Client: Which surface of the target does the binder cover? These are the sequences.

The target, a Bacillales transcriptional repressor or one domain of it: MVLAELKQKERARIIDFSDVNELVQRRLIQLGMKEDDEICVKRKLPFGGPFMFESGGQCLGIRLGEAKKIRIEKL

The starting nanobody: QVQLQESGGGLVQAGGSLRLSCAASGSVSSYLLSTWYRQAPGKQREWVATMFISGQLLYASSVEGRFTLSRDNAKNTVYLQMNSLKPEDTAVYYCNLETEDDDYWGQGTQVTVSS

The predicted pose of the binder on its target:
């Protein structure tokens, strides 16, 4: 499944985000995102806004288009 | 509570620039993020850009590279610098401030981009 399908307060593990644009991948890595991280969706902003999720104790945002390209395994 | 006031809208030719401001007054607790949305006539409101309290910035793909968020902490004001404006950017722009418990909206400011 992809990150865009994960519901609020559900937990998952990041499998792969190599389908995301290379520059966006680098920004996500700089913000602390990595494969095998456990994540939890905290919030989804309305009107096509970004997903807010927690990874490694940090709160990160990601656009819907990128969230559709991040593969996860629900925990 | 928190009151938001947008300003800086107006009429501009395509290719031009405008700077929107969103000034927050009152006591803000549990602050999480500030967001710009816009709504064109006859269309649904859409997300434009978000600044998280961490300093992370996100932009809708339609405005990335043209719009820039910034913040003046001394004035409790968030700015949206809009460059290379297109007629499709014509909309009422709304500032939103989100806390853990609630969210606040400004009245909106009109941006009109003529061809």

Consultant: It covers a largely nonpolar patch of strands and a loop, including the target's Leu45, Phe47, Pro50, Met52 and Gly61, flanked by Arg43 and Arg63. All structures and binding verdicts here come from computed predictions, not measurements. Numbering is sequential along each chain, not by an antibody scheme.

Client: What does E100T in CDR3 do?

Consultant: It is predicted to be neutral. Neither glutamate nor threonine keeps a steady target contact here, so the starting design remains the parent, our running best.

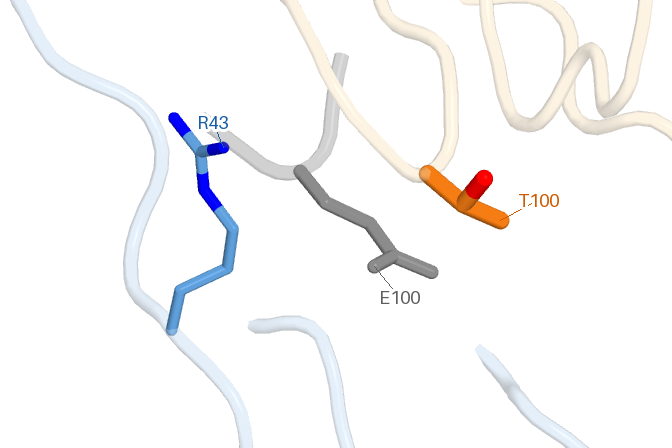
E100T near the target's Arg43, with the old side chain gray, the new one orange and target residues blue. Throughout, dashed lines are the polar contacts of just the one model drawn; only those that persist from model to model count as bonds in the text.

Client: And L58S in CDR2?

Consultant: That is predicted to be strongly deleterious. Leucine rests against the target's Pro50, Gly61 and Ile62. Small, polar serine probably cannot cover that patch, though this variant yields no reliable structure to inspect.

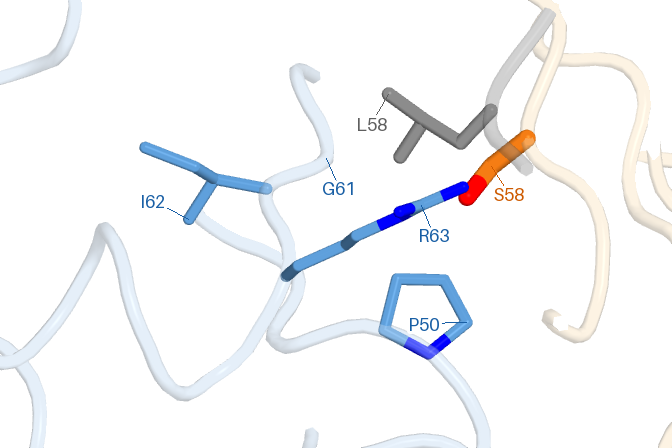
L58S with the target's Pro50, Gly61, Ile62 and Arg63.

Client: What about E98V in CDR3?

Consultant: It is superior by the score and becomes the parent. Valine gives up glutamate's salt bridge to the target's Arg43 but still lies against that residue, while the binder's Leu32 gains contact with Arg43 and Met52. Nonpolar packing seems to matter more here than pairing charges.

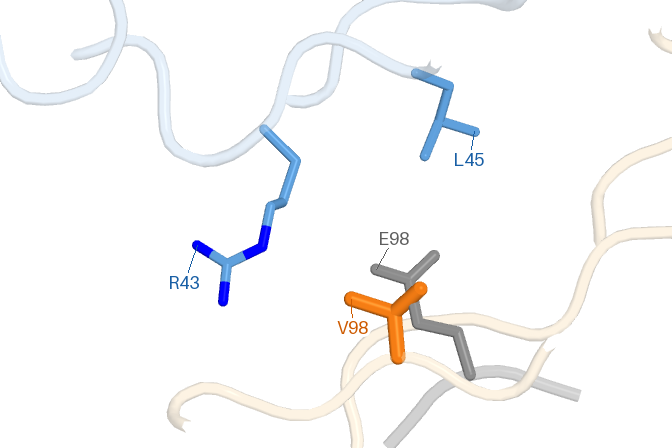
E98V with the target's Arg43 and Leu45.

Client: How does a round combining L33G, F52L, S54I and T99S fare?

Consultant: The set is predicted to be beneficial, and all four carry forward. In CDR2, Leu52 trades phenylalanine's contact with the target's Pro50 for Cys59 and Leu60, keeping Met52 and Gly61. Ile54 grazes more of that area than serine does. In CDR1, Gly33 relinquishes the target's Leu45, which the binder's Val98 now reaches, while Ser99 in CDR3 keeps a backbone hydrogen bond to Arg43. The nonpolar surfaces may fit more closely, but no single change can take the credit.

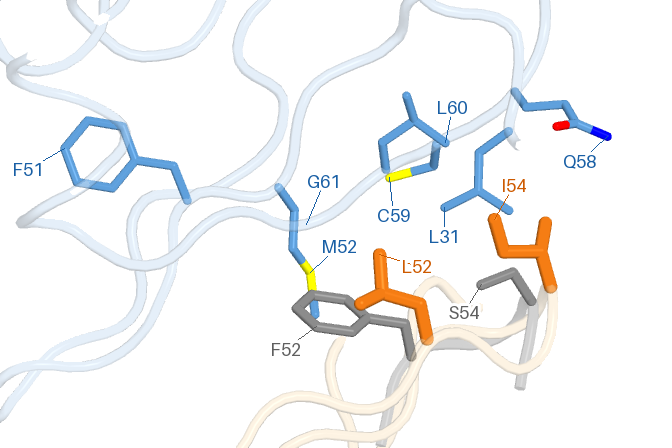
F52L and S54I with target residues including Leu31, Met52, Cys59 and Leu60.

Client: What about T35M, T50Y, L58F and D103S together?

Consultant: They are far inferior to the parent by the score. Met35 in CDR1 and Tyr50 in CDR2 press against the target's Leu45, and Phe58 adds Ile62. However, Ser103 in CDR3 drops a salt bridge to Arg43, and the binder's framework Trp47 loses its backbone hydrogen bond to the target's Phe47. The added bulk may displace that loop.

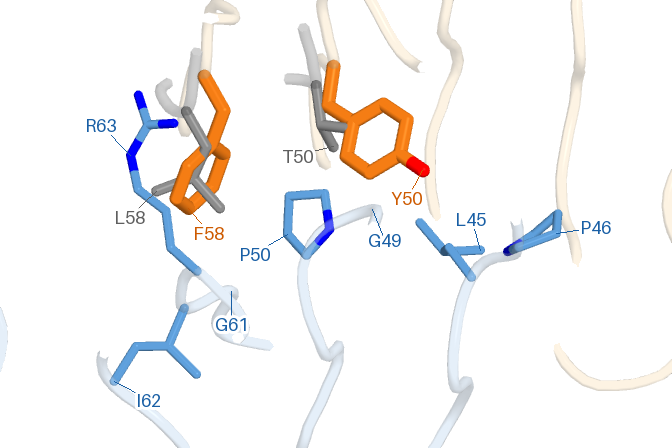
L58F and T50Y with target residues including Leu45, Pro50, Gly61 and Ile62.

Client: Does D101Y in CDR3 make a difference?

Consultant: It is predicted to be neutral, so Asp101 stays. Its salt bridge to the target's Lys9 gives way to glancing tyrosine contacts with Lys9 and Arg43, suggesting that this charge pair is dispensable.

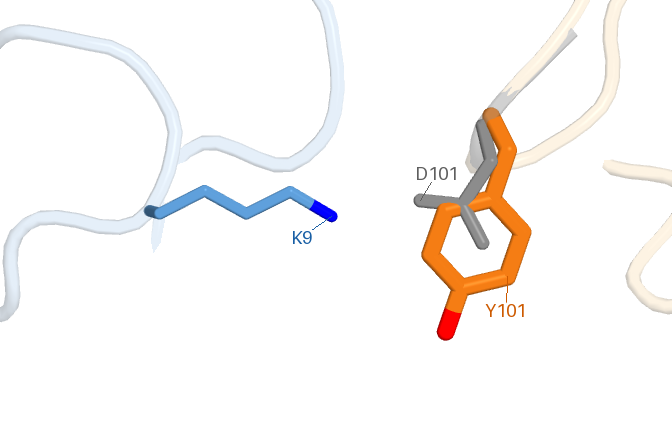
D101Y with the target's Lys9.

Client: And S99L, in the same loop?

Consultant: It ties with the parent by the score and is not kept. Both residues bond to the target's Arg43 through their backbone, which needs no particular side chain.

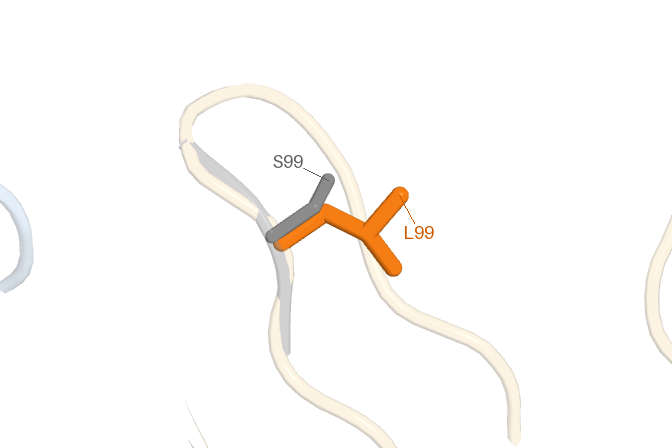
S99L, with no target residue near enough to be drawn.

Client: How about L52F, L58F, Y59F and D102N?

Consultant: This combination is predicted to be strongly deleterious. The binder's Phe59 in CDR2 and Asn102 in CDR3 retain backbone bonds to the target's Arg63 and Arg43, respectively. Phe52 exchanges the target's Cys59 and Leu60 for Pro50 and Phe51, while Phe58 extends to Ile62 and Arg63. Two rings meeting at Pro50 might crowd each other, but neither is isolated here.

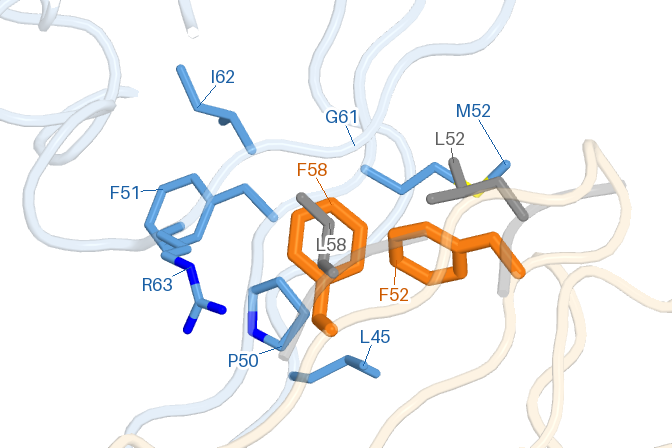
L52F and L58F with target residues including Pro50, Phe51, Met52 and Arg63.

Client: What happens with L32F, I54E, Q56V and Y59R?

Consultant: By the score, the result is far inferior. Phe32 adds contact with the target's Arg43, and Arg59 keeps the backbone bond to Arg63. But in CDR2, Val56 touches the target's Arg27 in place of Leu31 and Gly61, losing glutamine's hydrogen bond. Glu54 brings charge beside a mostly nonpolar patch, and the binder's Leu52 leaves Cys59 and Leu60. Together these probably loosen CDR2.

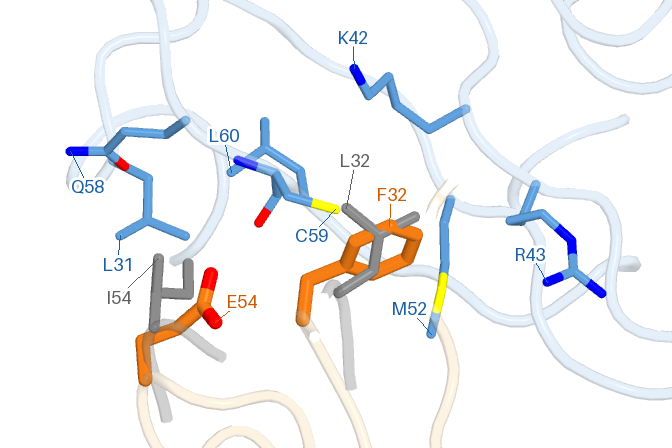
L32F and I54E with target residues including Leu31, Arg43, Met52 and Cys59.

Client: And Q56N alone?

Consultant: It is predicted to be deleterious. Asparagine preserves the hydrogen bond to the backbone of the target's Gly61 but loses glutamine's packing against Leu31 and Gly61. Being one carbon shorter, it apparently cannot do both jobs.

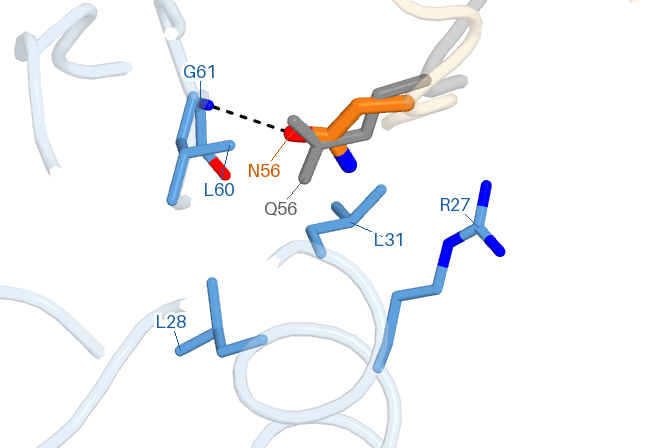
Q56N with target residues including Leu31, Leu60 and Gly61.

Client: What does L52I do?

Consultant: The predicted effect is neutral, and leucine stays. Isoleucine holds the target's Met52, Cys59 and Gly61 and misses only Leu60, so either branched shape seems to fit.

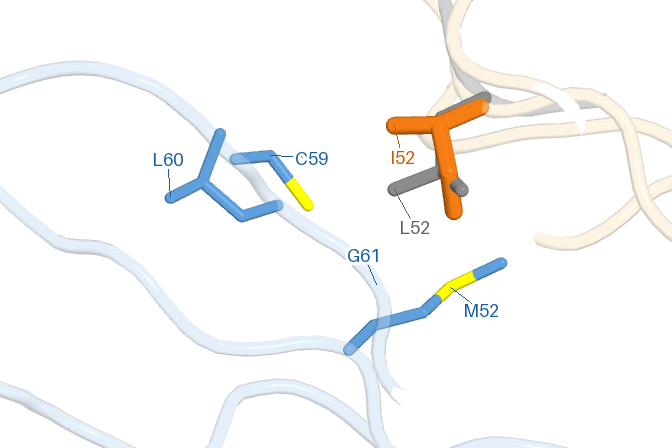
L52I with the target's Met52, Cys59, Leu60 and Gly61.

Client: What about D103A?

Consultant: It is level with the parent by the score and is not adopted. Alanine only brushes the target's Arg43, where aspartate forms a salt bridge. That bridge may contribute little, or a new hydrogen bond from the binder's Tyr37 to the target's Pro46 backbone may compensate.

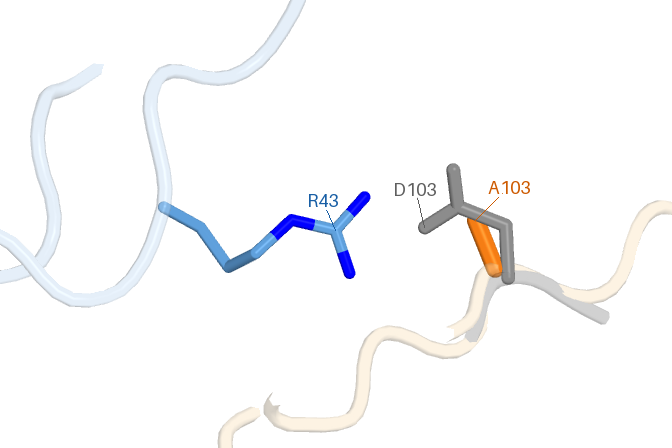
D103A with the target's Arg43.

Client: How does L58S fare on the current parent?

Consultant: It is predicted to be strongly deleterious here too. Leucine covers the target's Pro50 and Gly61, whereas serine hardly reaches Pro50. The binder's framework Glu64 also loses its salt bridge to Arg63. Leu58 probably seats this whole side of the interface.

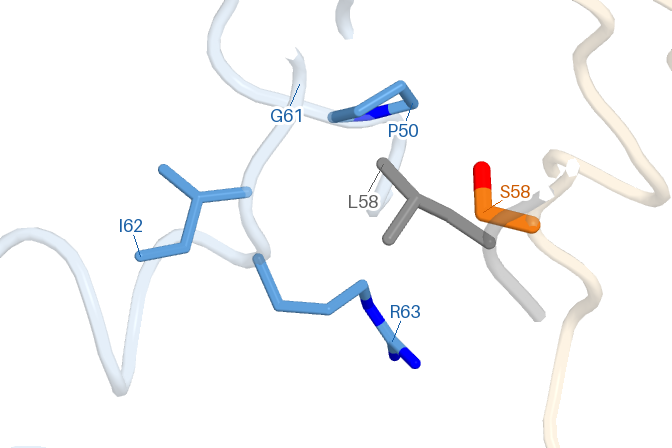
L58S with the target's Pro50, Gly61, Ile62 and Arg63.

Client: And a round with S30G, G33A, L52F and I54N?

Consultant: That design is inferior by the score. In CDR1, neither Gly30 nor Ala33 makes a lasting contact. Asn54 gains a hydrogen bond to the backbone of the target's Cys59, but the binder's Phe52 and Leu32 no longer pack against that residue. The polar bond may not repay the lost packing.

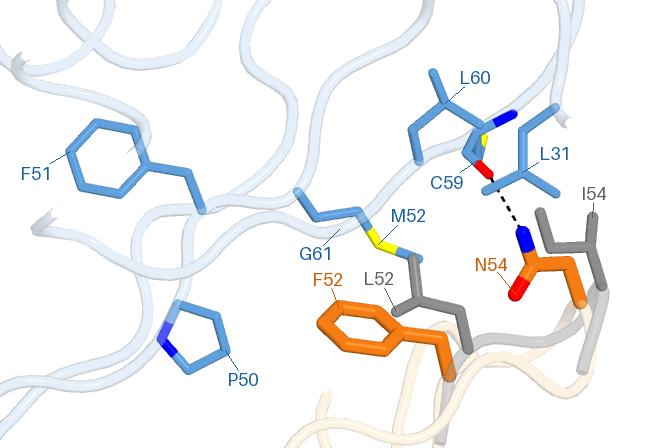
L52F and I54N with target residues including Pro50, Met52, Cys59 and Leu60.

Client: What about E100S?

Consultant: It is predicted to be neutral, leaving the parent unchanged. In this parent Glu100 forms a salt bridge with the target's Lys42, whereas serine merely skims Lys42 and Arg43. Surface charge pairs compete with water, which may explain the tolerance.

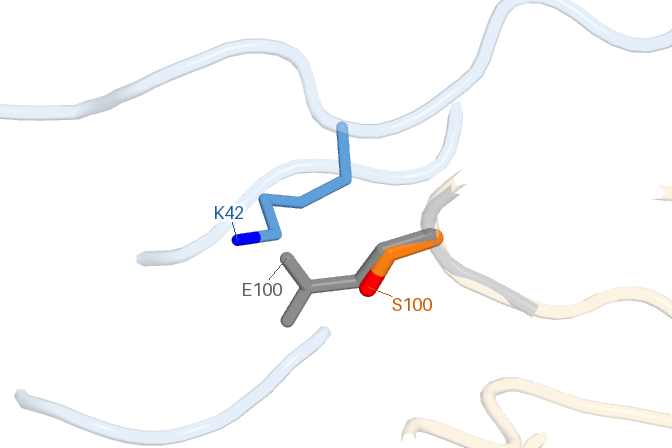
E100S with the target's Lys42.

Client: How do T35I, Q56M, V98S and E100Q do together?

Consultant: They are predicted to be deleterious. Ile35 sits against the target's Leu45, and Met56 spreads over Arg27, Leu31, Leu60 and Gly61 but lacks glutamine's hydrogen bond. Ser98 swaps valine's packing on Arg43, Leu45 and Met52 for a hydrogen bond to Arg43, and Gln100 loses the Lys42 bridge. Since losing that bridge is tolerated with serine, binder positions 56 and 98 are likelier causes, though unproven.

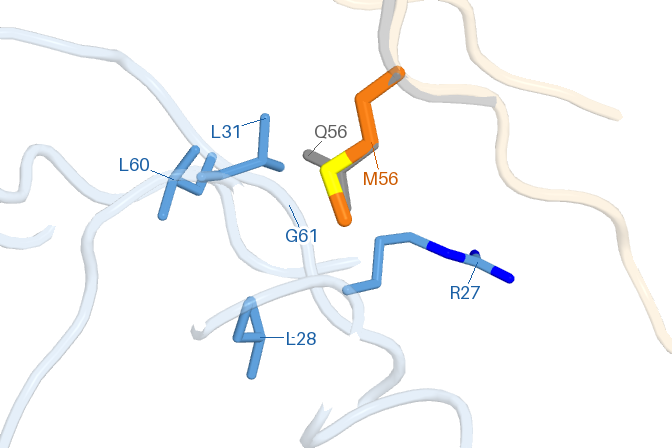
Q56M with target residues including Arg27, Leu31, Leu60 and Gly61.

Client: And Y31F, L52F, I54T and S99T?

Consultant: The set is inferior to the parent by the score. Position 31 in CDR1 has no stable contact either way, and Thr99 keeps the backbone bond to the target's Arg43. Phe52 gains the target's Pro50 but loses Cys59, and Thr54 no longer grazes Leu31 or Leu60. A poorer CDR2 fit is plausible, although the contacts do not settle the cause.

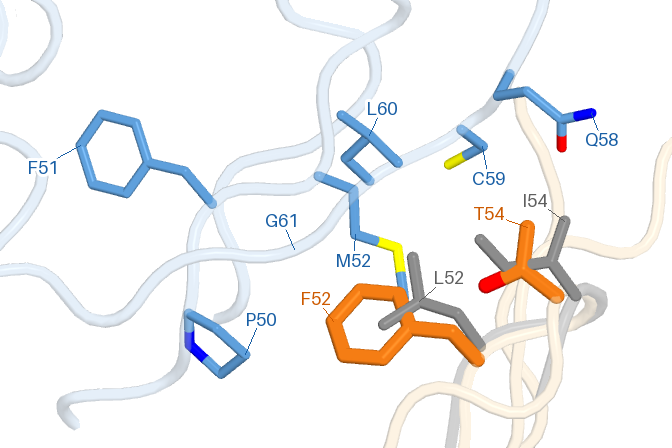
L52F and I54T with target residues including Pro50, Met52, Gln58 and Cys59.

Client: Which design is best overall?

Consultant: The one carrying L33G, F52L, S54I, E98V and T99S. It is far superior to the start by the score, with a confidently predicted interface.

Its sequence: QVQLQESGGGLVQAGGSLRLSCAASGSVSSYLGSTWYRQAPGKQREWVATMLIIGQLLYASSVEGRFTLSRDNAKNTVYLQMNSLKPEDTAVYYCNLVSEDDDYWGQGTQVTVSS

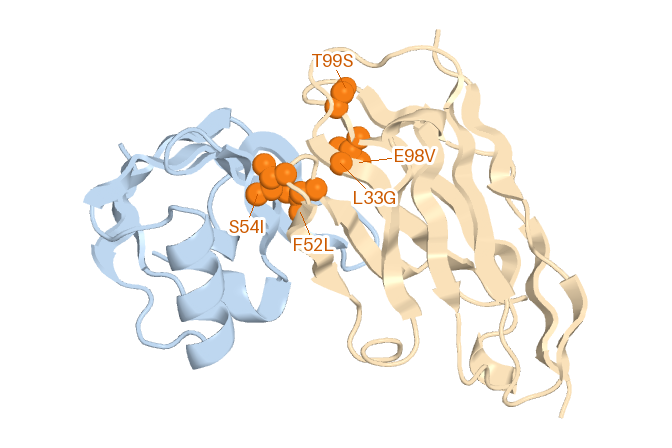
The whole final complex, with the target pale blue, the binder pale orange and side chains that differ from the start as orange spheres.

Client: So what does this target want from a binder?

Consultant: The predictions favor well-fitted nonpolar side chains of moderate size: Leu58 over the target's Pro50 and Gly61, Val98 against Arg43, Leu45 and Met52, and leucine or isoleucine at binder position 52 over Met52 and Cys59. Gln56 offers both the reach to pack on the target's Leu31 and a hydrogen bond to Gly61. The binder's framework Tyr37, Arg45 and Trp47 hold the target's Phe47 loop, though none is varied here.

The predictions disfavor serine at binder position 58 and asparagine at 56. Aromatic rings at 50, 52 or 58 and polar residues at 54 are suspect, but that evidence comes only from combined changes. The CDR3 salt bridges from positions 100, 101 and 103 each appear expendable on their own, so preserve the central packing first.